The target is a protein with an N-acetyltransferase domain, a fold that typically transfers an acetyl group from acetyl-CoA to an amine. The binder is a helical miniprotein of 78 residues.

Target sequence: MSHFDMLVKLYELDTNLNCIDKLKEEKVIIRKPIAPEKSVILNWIKGNFAQAWANEAEVAFMNSPKSIFIATKENKLIGFACYDATVLNFFGPTGVCESTRGLGVGKALLKACLVDMKLKGYAYAIIGAVGPAEFYEKAVGAVKIENSWPGAYRDMLK

Starting binder sequence: GLGESMIELLEALKKVLPELSDAELEKFAAELQKIIGNRDEASDDEKDAVRDVLTAAMDKYPKDSEERAYFQGQFNAV

Folding the sequences together gives this model.
């Protein structure tokens, strides 16, 4: 698979969160978790995605302030997104359940993370190891970083 | 219709997906990105067919693989 990172100019990012507000009509809540929720969230990520992603999410959960958002529908987990997890300044990992049925939860989680980064004072964010380049370009104005693979993943132990 | 032809193609691709090479899957992923990029114009049936194909593609690879993460990213966008 071809991989690359993408750059987001956060100073140009629209901080409008209407996509999150619209999700409330579908009983979907985007929020940061609280400490008692740690094991439920990490076990859910491991079970639905991967141990590596649960490890990265734990980093994000333990950051102060927390750099993880969760998505719930009717009080059940349906998605998550992290930043400052894999490495500093990176967005990811992120995942949504098959049952979301195209509600735009992935975009909402992305926007929540990037707006939080912008408000913390980041000028740029890096979206690591991108799959859907056109999605990120359209959603947040991301641009490809040429020759960025394996990048931060160079010589990673497996 | 045209939308029905796309769904038939995606269903056929789903059946042969386990036998595709990594190079063939990469070319296919480029076509899926075009479908995802036009998401607001796709019918619910087309979106469901894309999600089914992406699920089948993910199942080809271990949970902690780079390939599975790639297709999970595509799925997040649908």
């Amino acid at each position: 698979m071809s991989h690359f990172d993408m750059l987001v100019k956060l100073y140009e990012l629209d901080t409008n969160l209407n996509c999150i507000d619209k999700l409330k009509e579908e009983k979907v809540i985007i929020r940061k978790p609280i400490a008692p929720e740690k094991s439920v969230i990490l076990n859910w990520i491991k079970g639905n995605f991967a141990q590596a992603w649960a490890n990265e999410a734990e980093v994000a959960f333990m950051n102060s302030p927390k750099s993880i958002f969760i998505a719930t529908k009717e009080n059940k987990l349906i998605g998550f997104a992290c930043y400052d997890a894999t490495v500093l300044n990176f967005f990811g990992p992120t995942g949504v359940c098959e049952s979301t049925r195209g509600l735009g939860v992935g975009k909402a989680l992305l926007k929540a993370c990037l707006v939080d980064m912008k408000l913390k004072g980041y000028a740029y964010a890096i979206i690591g190891a991108v799959g859907p380049a056109e999605f990120y370009e359209k959603a947040v104005g991301a641009v490809k970083i040429e020759n960025s693979w394996p990048g931060a993943y160079r010589d990673m132990l497996k | 219709g045209l939308g029905e032809s796309m769904i038939e193609l995606l269903e056929a691709l789903k059946k042969v997906l386990p036998e595709l090479s990594d190079a063939e899957l990469e070319k296919f992923a480029a076509e899926l990105q075009k479908i995802i990029g036009n998401r607001d114009e796709a019918s619910d049936d087309e979106k469901d067919a894309v999600r089914d194909v992406l699920t089948a593609a993910m199942d080809k690879y271990p949970k902690d693989s780079e390939e599975r993460a790639y297709f999970q990213g595509q799925f997040n966008a649908v």

The site takes in the target's N-terminus, an aromatic patch at F49 and W53, a short strand from T94 to V96, a glycine-rich loop from R101 to G104, and the helix start that follows G131 and P132. All the structures and outcomes here are computed, and none comes from an experiment. Each round mutates the best binder so far, the parent sequence, and is compared with it. The starting binder has no reliable placement on the target.

Round 1 combines E26F, R51P, Y61K and F71W, and is predicted to bind more weakly. Proline at 51 removes a backbone NH from the binder's third helix and could distort it, but neither parent nor variant docks convincingly, so no contact accounts for the result.

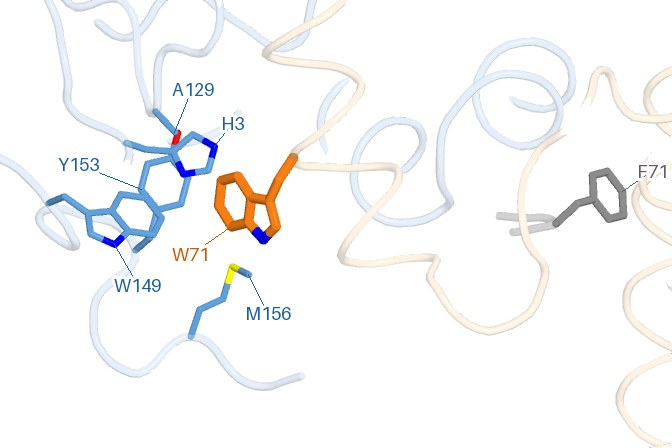
F71W near target H3, W149 and Y153, with the old binder laid onto the new pose; in close-ups, old side chains are gray, new ones orange and target residues blue. Each close-up shows one of several predicted models, with close polar atoms joined by dashes; only those that persist from model to model count as bonds in the text.

In round 2, D64H and F71Y are computed to be unfavorable. A binder loop loses an acid and an aromatic ring in the fourth helix gains a hydroxyl, while the placement stays uncertain.

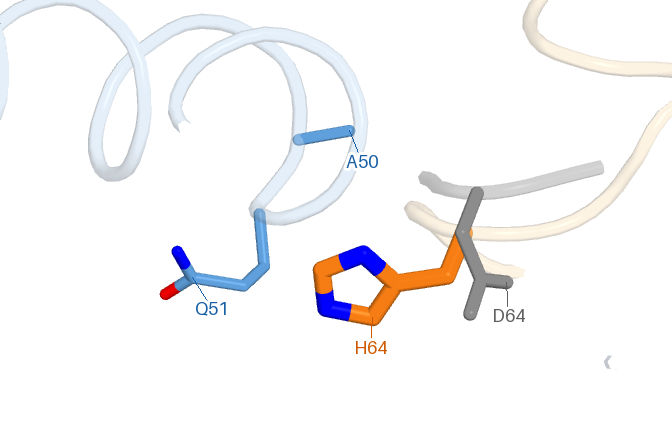
D64H with target A50 and Q51.

Round 3 tries K34H and F75R, and the variant is expected to be a weaker binder. The larger chemical change is at 75, where a hydrophobic ring in the fourth helix becomes a cation, though there is no dependable interface against which to judge it.

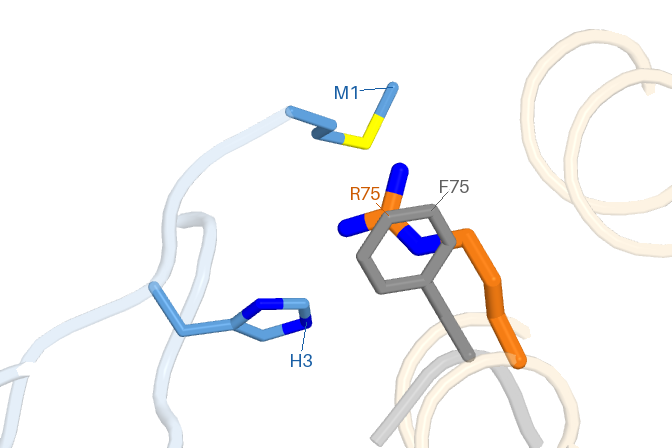
F75R with target M1 and H3, the old binder laid onto the new pose.

K63E and F71L, in round 4, are predicted to destabilize the complex. They reverse a charge in the loop before the fourth helix and exchange a ring for a smaller aliphatic group. The binder still finds no definite position.

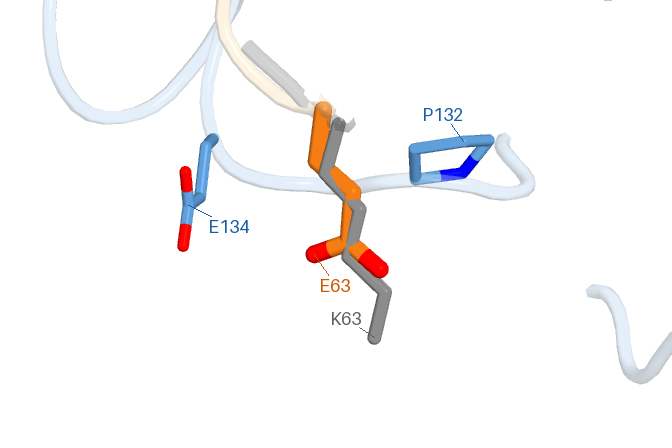
K63E with target P132 and E134, the old binder laid onto the new pose.

Round 5 brings E26D, K63V, Q74R and N76G, and is computed to be unfavorable. Aspartate and glycine are poorer helix formers than the residues they replace, which may matter, but the docking is too uncertain to supply a reason.

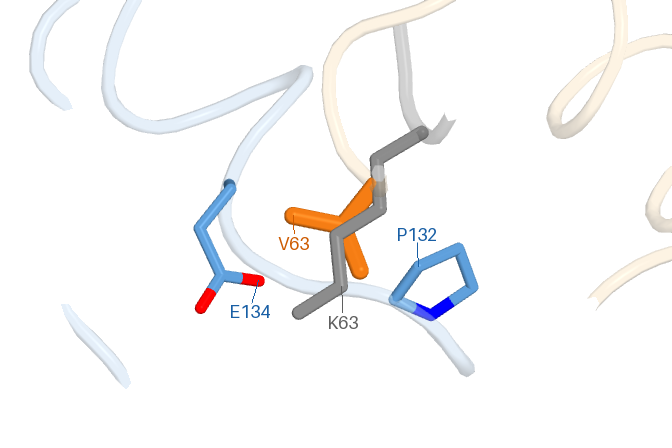
K63V with target P132 and E134, the old binder laid onto the new pose.

With R51K, Y61L, F71L and N76Q, round 6 is predicted to bind more weakly. The mutations keep the charge at 51 and the amide at 76 while removing two aromatic rings. Again there are no trustworthy contacts to compare.

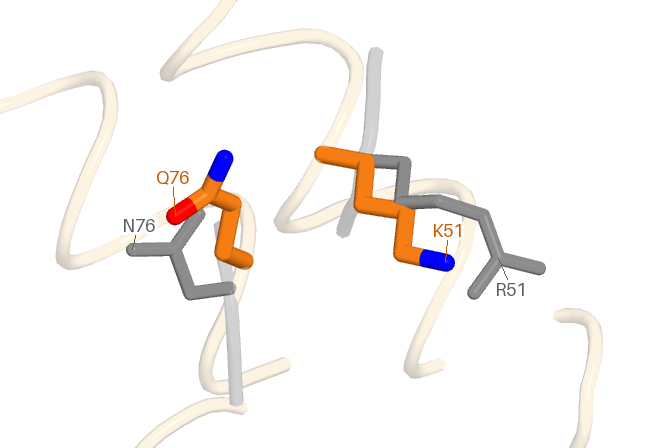
N76Q and R51K, with the old binder laid onto the new pose and no target residue close enough to draw.

Round 7 pairs E26D with N76K and is expected to give a weaker binder. Shortening an acid in the second helix and adding a cation to the fourth leaves the binding mode unresolved, so the start remains the parent sequence.

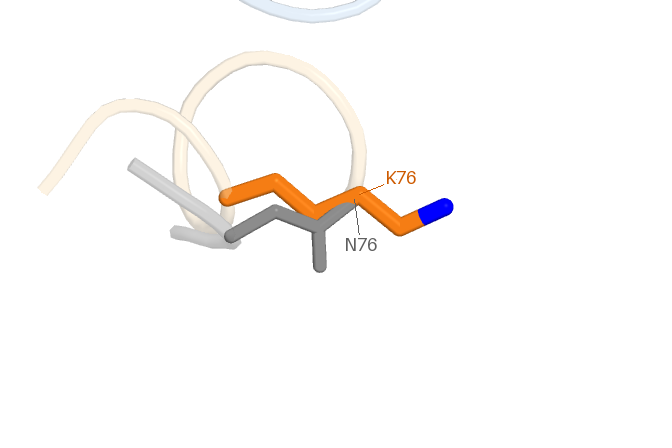
N76K, with the old binder laid onto the new pose and no target residue close enough to draw.

In round 8, Q33E and Q74H are predicted to stabilize the complex, and the binder now takes up a well-defined position. E33, in its second helix, lies against target P132 and E134 and hydrogen bonds to the backbone of A133 and E134. Those residues begin a helix, where free NH groups and the positive end of the dipole suit a carboxylate. H74, in the binder's fourth helix, rests on target G131 and P132, a surface that should accommodate a flat ring. The two mutations arrive together, so neither can claim the gain alone. Both enter the parent sequence.

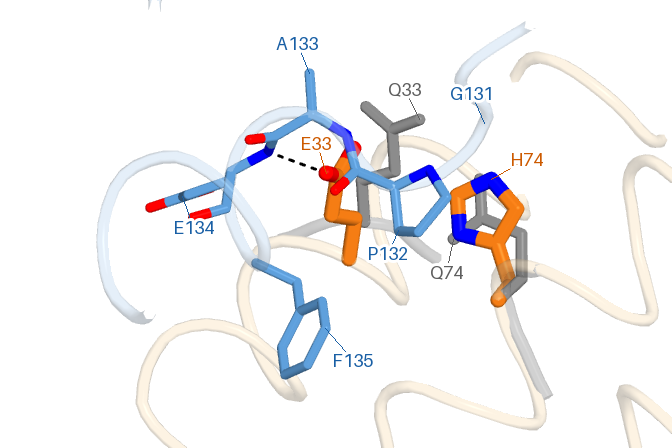
Q33E and Q74H with target G131 through F135.

Round 9 makes E26F, R51G, Y61F and E67L, and predicted binding is essentially unchanged. F26 keeps the contact with target M1 but cannot make the glutamate's hydrogen bonds to S2. G51 only grazes target R101, F61 loses the tyrosine's faint contact with M1, and L67 sits against M1 as E67 did. Elsewhere binder F71 leaves M1, while R39 reaches target F135, and D52 and F75 engage target R101 through a salt bridge and packing. Gains may offset losses, and the mutations are not kept.

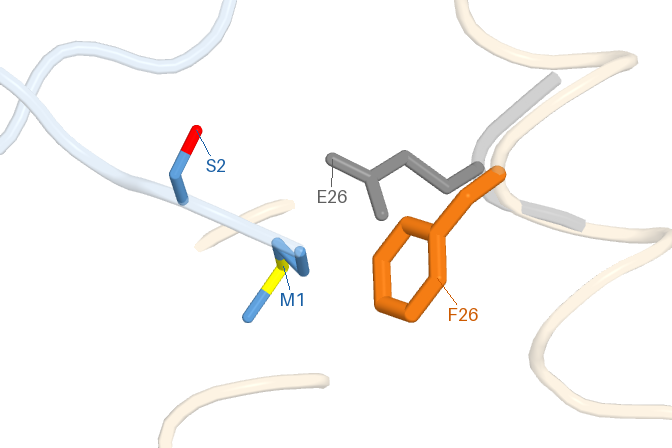
E26F with target M1 and S2.

E26P and E33D, in round 10, are computed to be unfavorable, and the defined binding mode disappears. In the parent, E26 holds the target's N-terminus and E33 caps its helix at A133 and E134. Aspartate keeps the charge with less reach, while proline loses the hydrogen-bonding side chain and may disturb the helix carrying both positions. Either could be responsible.

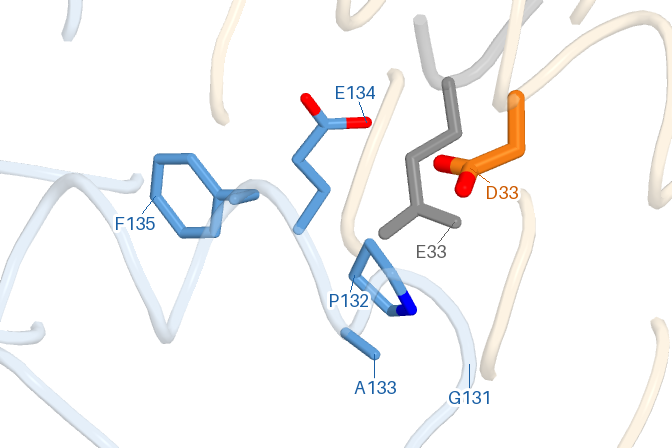
E33D with target G131 through F135, the variant laid onto the earlier design's pose.

Round 11 introduces K47A and Q72R, with no appreciable change in predicted binding. A47 gives up a marginal contact with target G102. R72 still lies on target F49 and W53, but trades the glutamine's hydrogen bond to the V96 backbone for a salt bridge with E98. The binder also shifts, and its E8 takes over from E26 at target M1 and S2. These look like even exchanges, and the parent stays.

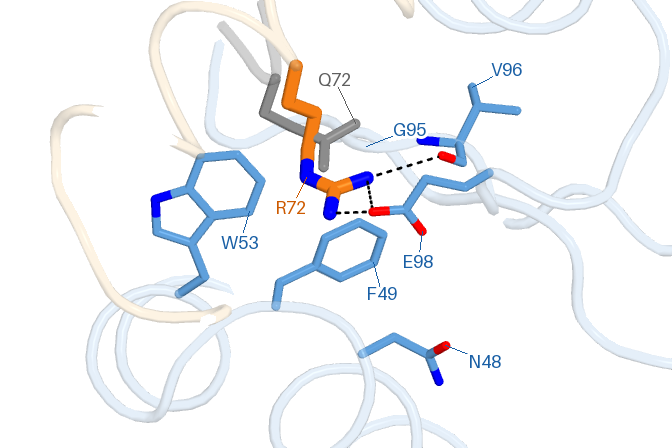
Q72R with target F49, W53, V96 and E98.

In round 12, E33N and Y70F are computed to be about neutral. N33 loses the hydrogen bonds to the target's helix start and only brushes P132. F70 keeps the tyrosine's contacts with target M1 and G131 and adds H3. Either the extra packing compensates or the cap matters less than its neat geometry suggests. The parent is retained.

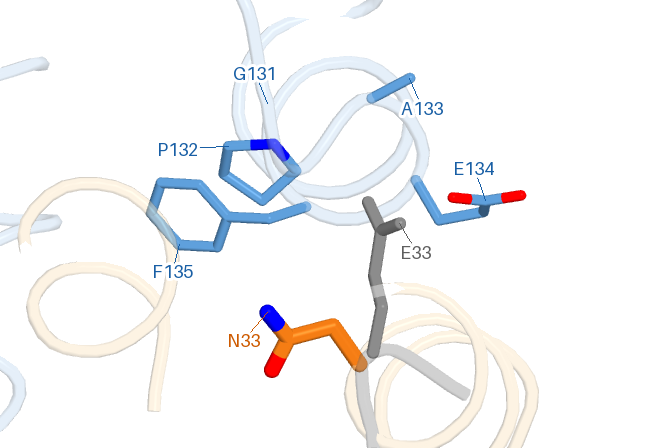
E33N with target G131 through F135.

Round 13 combines E31L and T55V, and is predicted to bind far more tightly. In the third helix, valine replaces the threonine's hydroxyl with a methyl group, and a glancing contact with target E98 becomes proper packing, presumably on its aliphatic portion. Position 31 has no persistent target contact before or after, so any effect of leucine is probably within the binder. The binder shifts too: E8 replaces E26 at target M1 and the S2 backbone, and L2 reaches target E137. A similar handover accompanied no gain in round 11, and the contacts do not fully explain so large an improvement. Both mutations are carried forward.

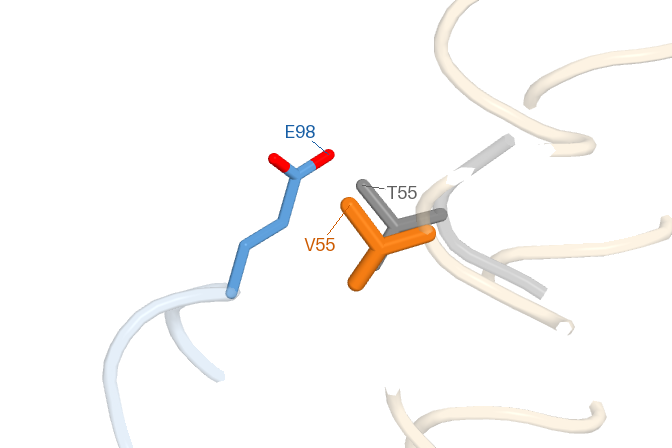
T55V with target E98.

With L17V, K27A, F28R and Y70W, round 14 is expected to give a stronger binder. Only position 70 is in steady contact with the target. Tryptophan keeps the tyrosine's packing on target M1 and G131, extends to H3, and hydrogen bonds to the S2 backbone, as suits a broad ring with an NH donor. Binder R51 exchanges packing on target G102 for a hydrogen bond to the E98 backbone, and binder L2 leaves E137. W70 is the most visible explanation, but the other mutations may act through the binder's fold. All four join the parent sequence.

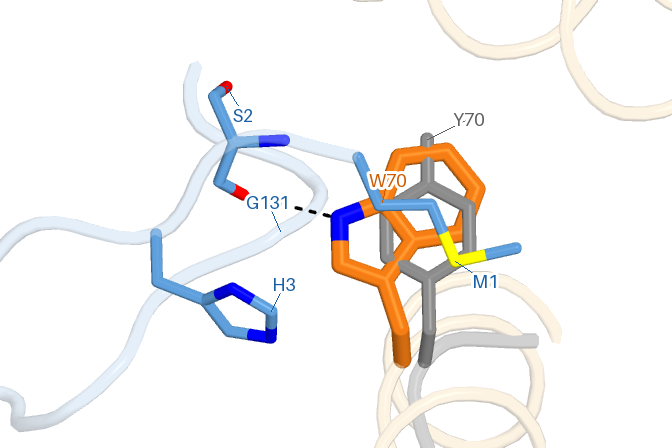
Y70W with target M1, S2, H3 and G131.

R39K and N76S, in round 15, are predicted to destabilize the complex severely. In the parent, N76 lies along target G95 and V96 and hydrogen bonds to the backbone of T94 and V96, its amide being well suited to an exposed strand edge. The shorter serine keeps only the bond to V96. R39, in a binder loop, hydrogen bonds to the target's G102 backbone and touches G104, whereas lysine only lies against L103 and G104. Binder K47 picks up the G102 bond, evidently without making up the loss. The damage cannot be divided between the two mutations, and both are dropped.

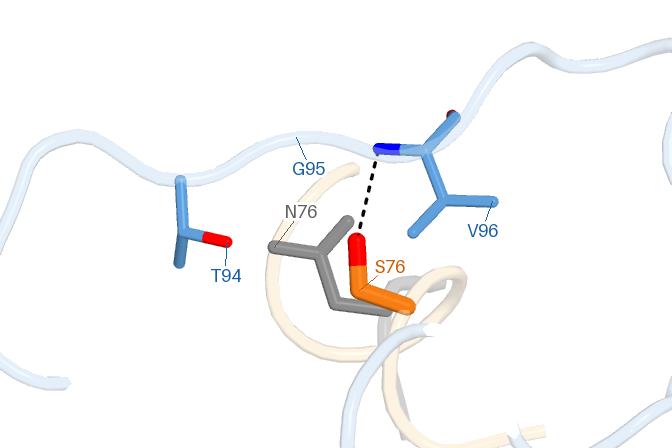
N76S with target T94, G95 and V96.

Round 16 tests I36Y and R39E, and the variant is predicted to bind more weakly. I36, in the second helix, fits against target E134, F135 and K138. The bulkier tyrosine keeps the first two but contacts P132 instead of K138, and neighboring binder E33 loses its packing on E134. E39 stays on target G104 and forms a salt bridge with K107, but loses the G102 hydrogen bond, which again passes to K47. New hydrogen bonds from binder S5 to target E134 and from the E33 backbone to K138 do not rescue it. Both replacements of R39 thus lose the same bond, which suggests that it matters, although neither is tested alone.

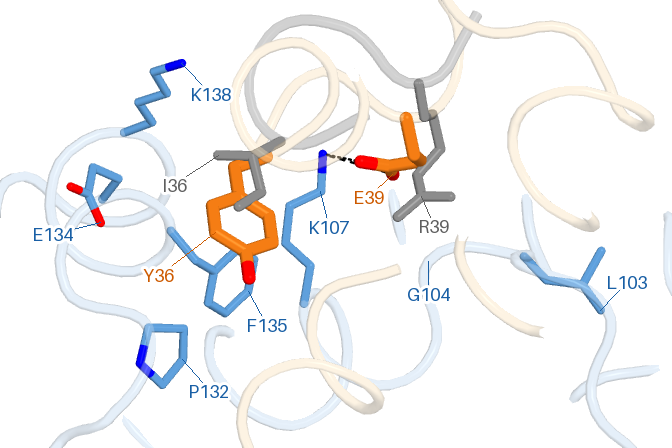
I36Y and R39E with target G104, K107, P132, E134, F135 and K138.

Round 17 makes K47F, R51N, E66N and E67V, and is computed to be strongly unfavorable. N51 still touches target R101 but loses the arginine's hydrogen bond to the E98 backbone, and N66 loses the salt bridge with target K158. F47 and V67 keep their predecessors' contacts with target G102 and M1, and binder K63 gains one with N48. The lost polar links are plausible causes, although β-branched valine may also weaken the fourth helix. Removing R51 was tolerated in round 9, but that was before its bond to E98 had formed.

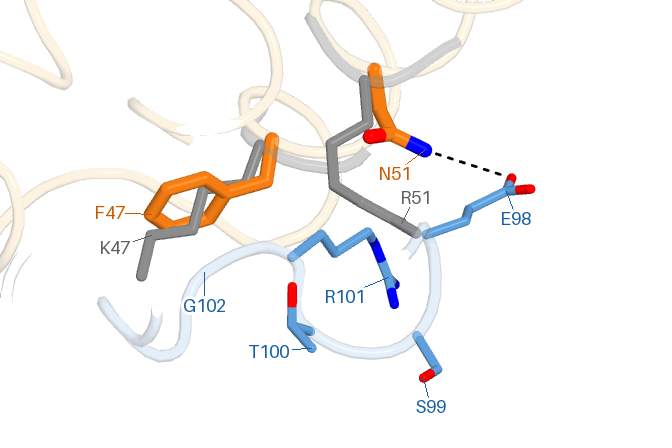
R51N and K47F with target E98 through G102.

The best design overall is the one from round 14, which carries L17V, K27A, F28R, E31L, Q33E, T55V, Y70W and Q74H. It has a confidently modelled interface and is predicted to bind far more tightly than the start.

Final binder sequence: GLGESMIELLEALKKVVPELSDAELEARAALLEKIIGNRDEASDDEKDAVRDVLVAAMDKYPKDSEERAWFQGHFNAV

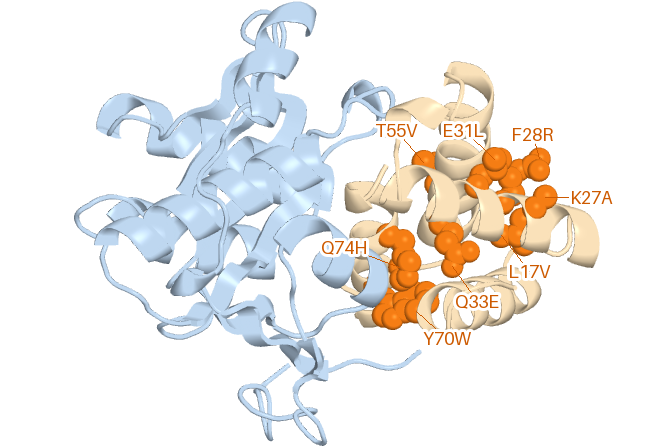
The whole final complex, with the target pale blue, the binder pale orange and side chains that differ from the start as orange spheres.

Against this target, the predictions favor a binder whose fourth helix carries most of the interface. They favor a large aromatic with a hydrogen-bond donor at 70 for the target's N-terminus, a flat ring at 74 over G131 and P132, and phenylalanine at 75 along V96 to E98. Amides at 72 and 76 suit the backbone of the target's short strand, with Q72 also lying on F49 and W53, though arginine is tolerated there. Binder Y61, E67 and F71 surround target M1, E8 hydrogen bonds to S2, and A77 meets F135.

Around that helix, the predictions favor arginines at 39 and 51 to reach the backbone of target G102 and E98, an acid at 66 for K158, and a branched hydrophobic residue at 36 against F135 and K138. Leucine at 31 and valine at 55 come with the large gain, although neither is a steady target contact in the final model. Glutamate at 33 is a less certain preference, since it ends up close to the like charge of target E134.

The changes to avoid are shortening N76, replacing R39, enlarging I36, putting proline into the second helix, and stripping the charges from 51 and 66, with the caution that each is seen only alongside other mutations. Hydrogen bonds to exposed target backbone recur throughout this interface, and the predictions give no support for trading them for a new salt bridge.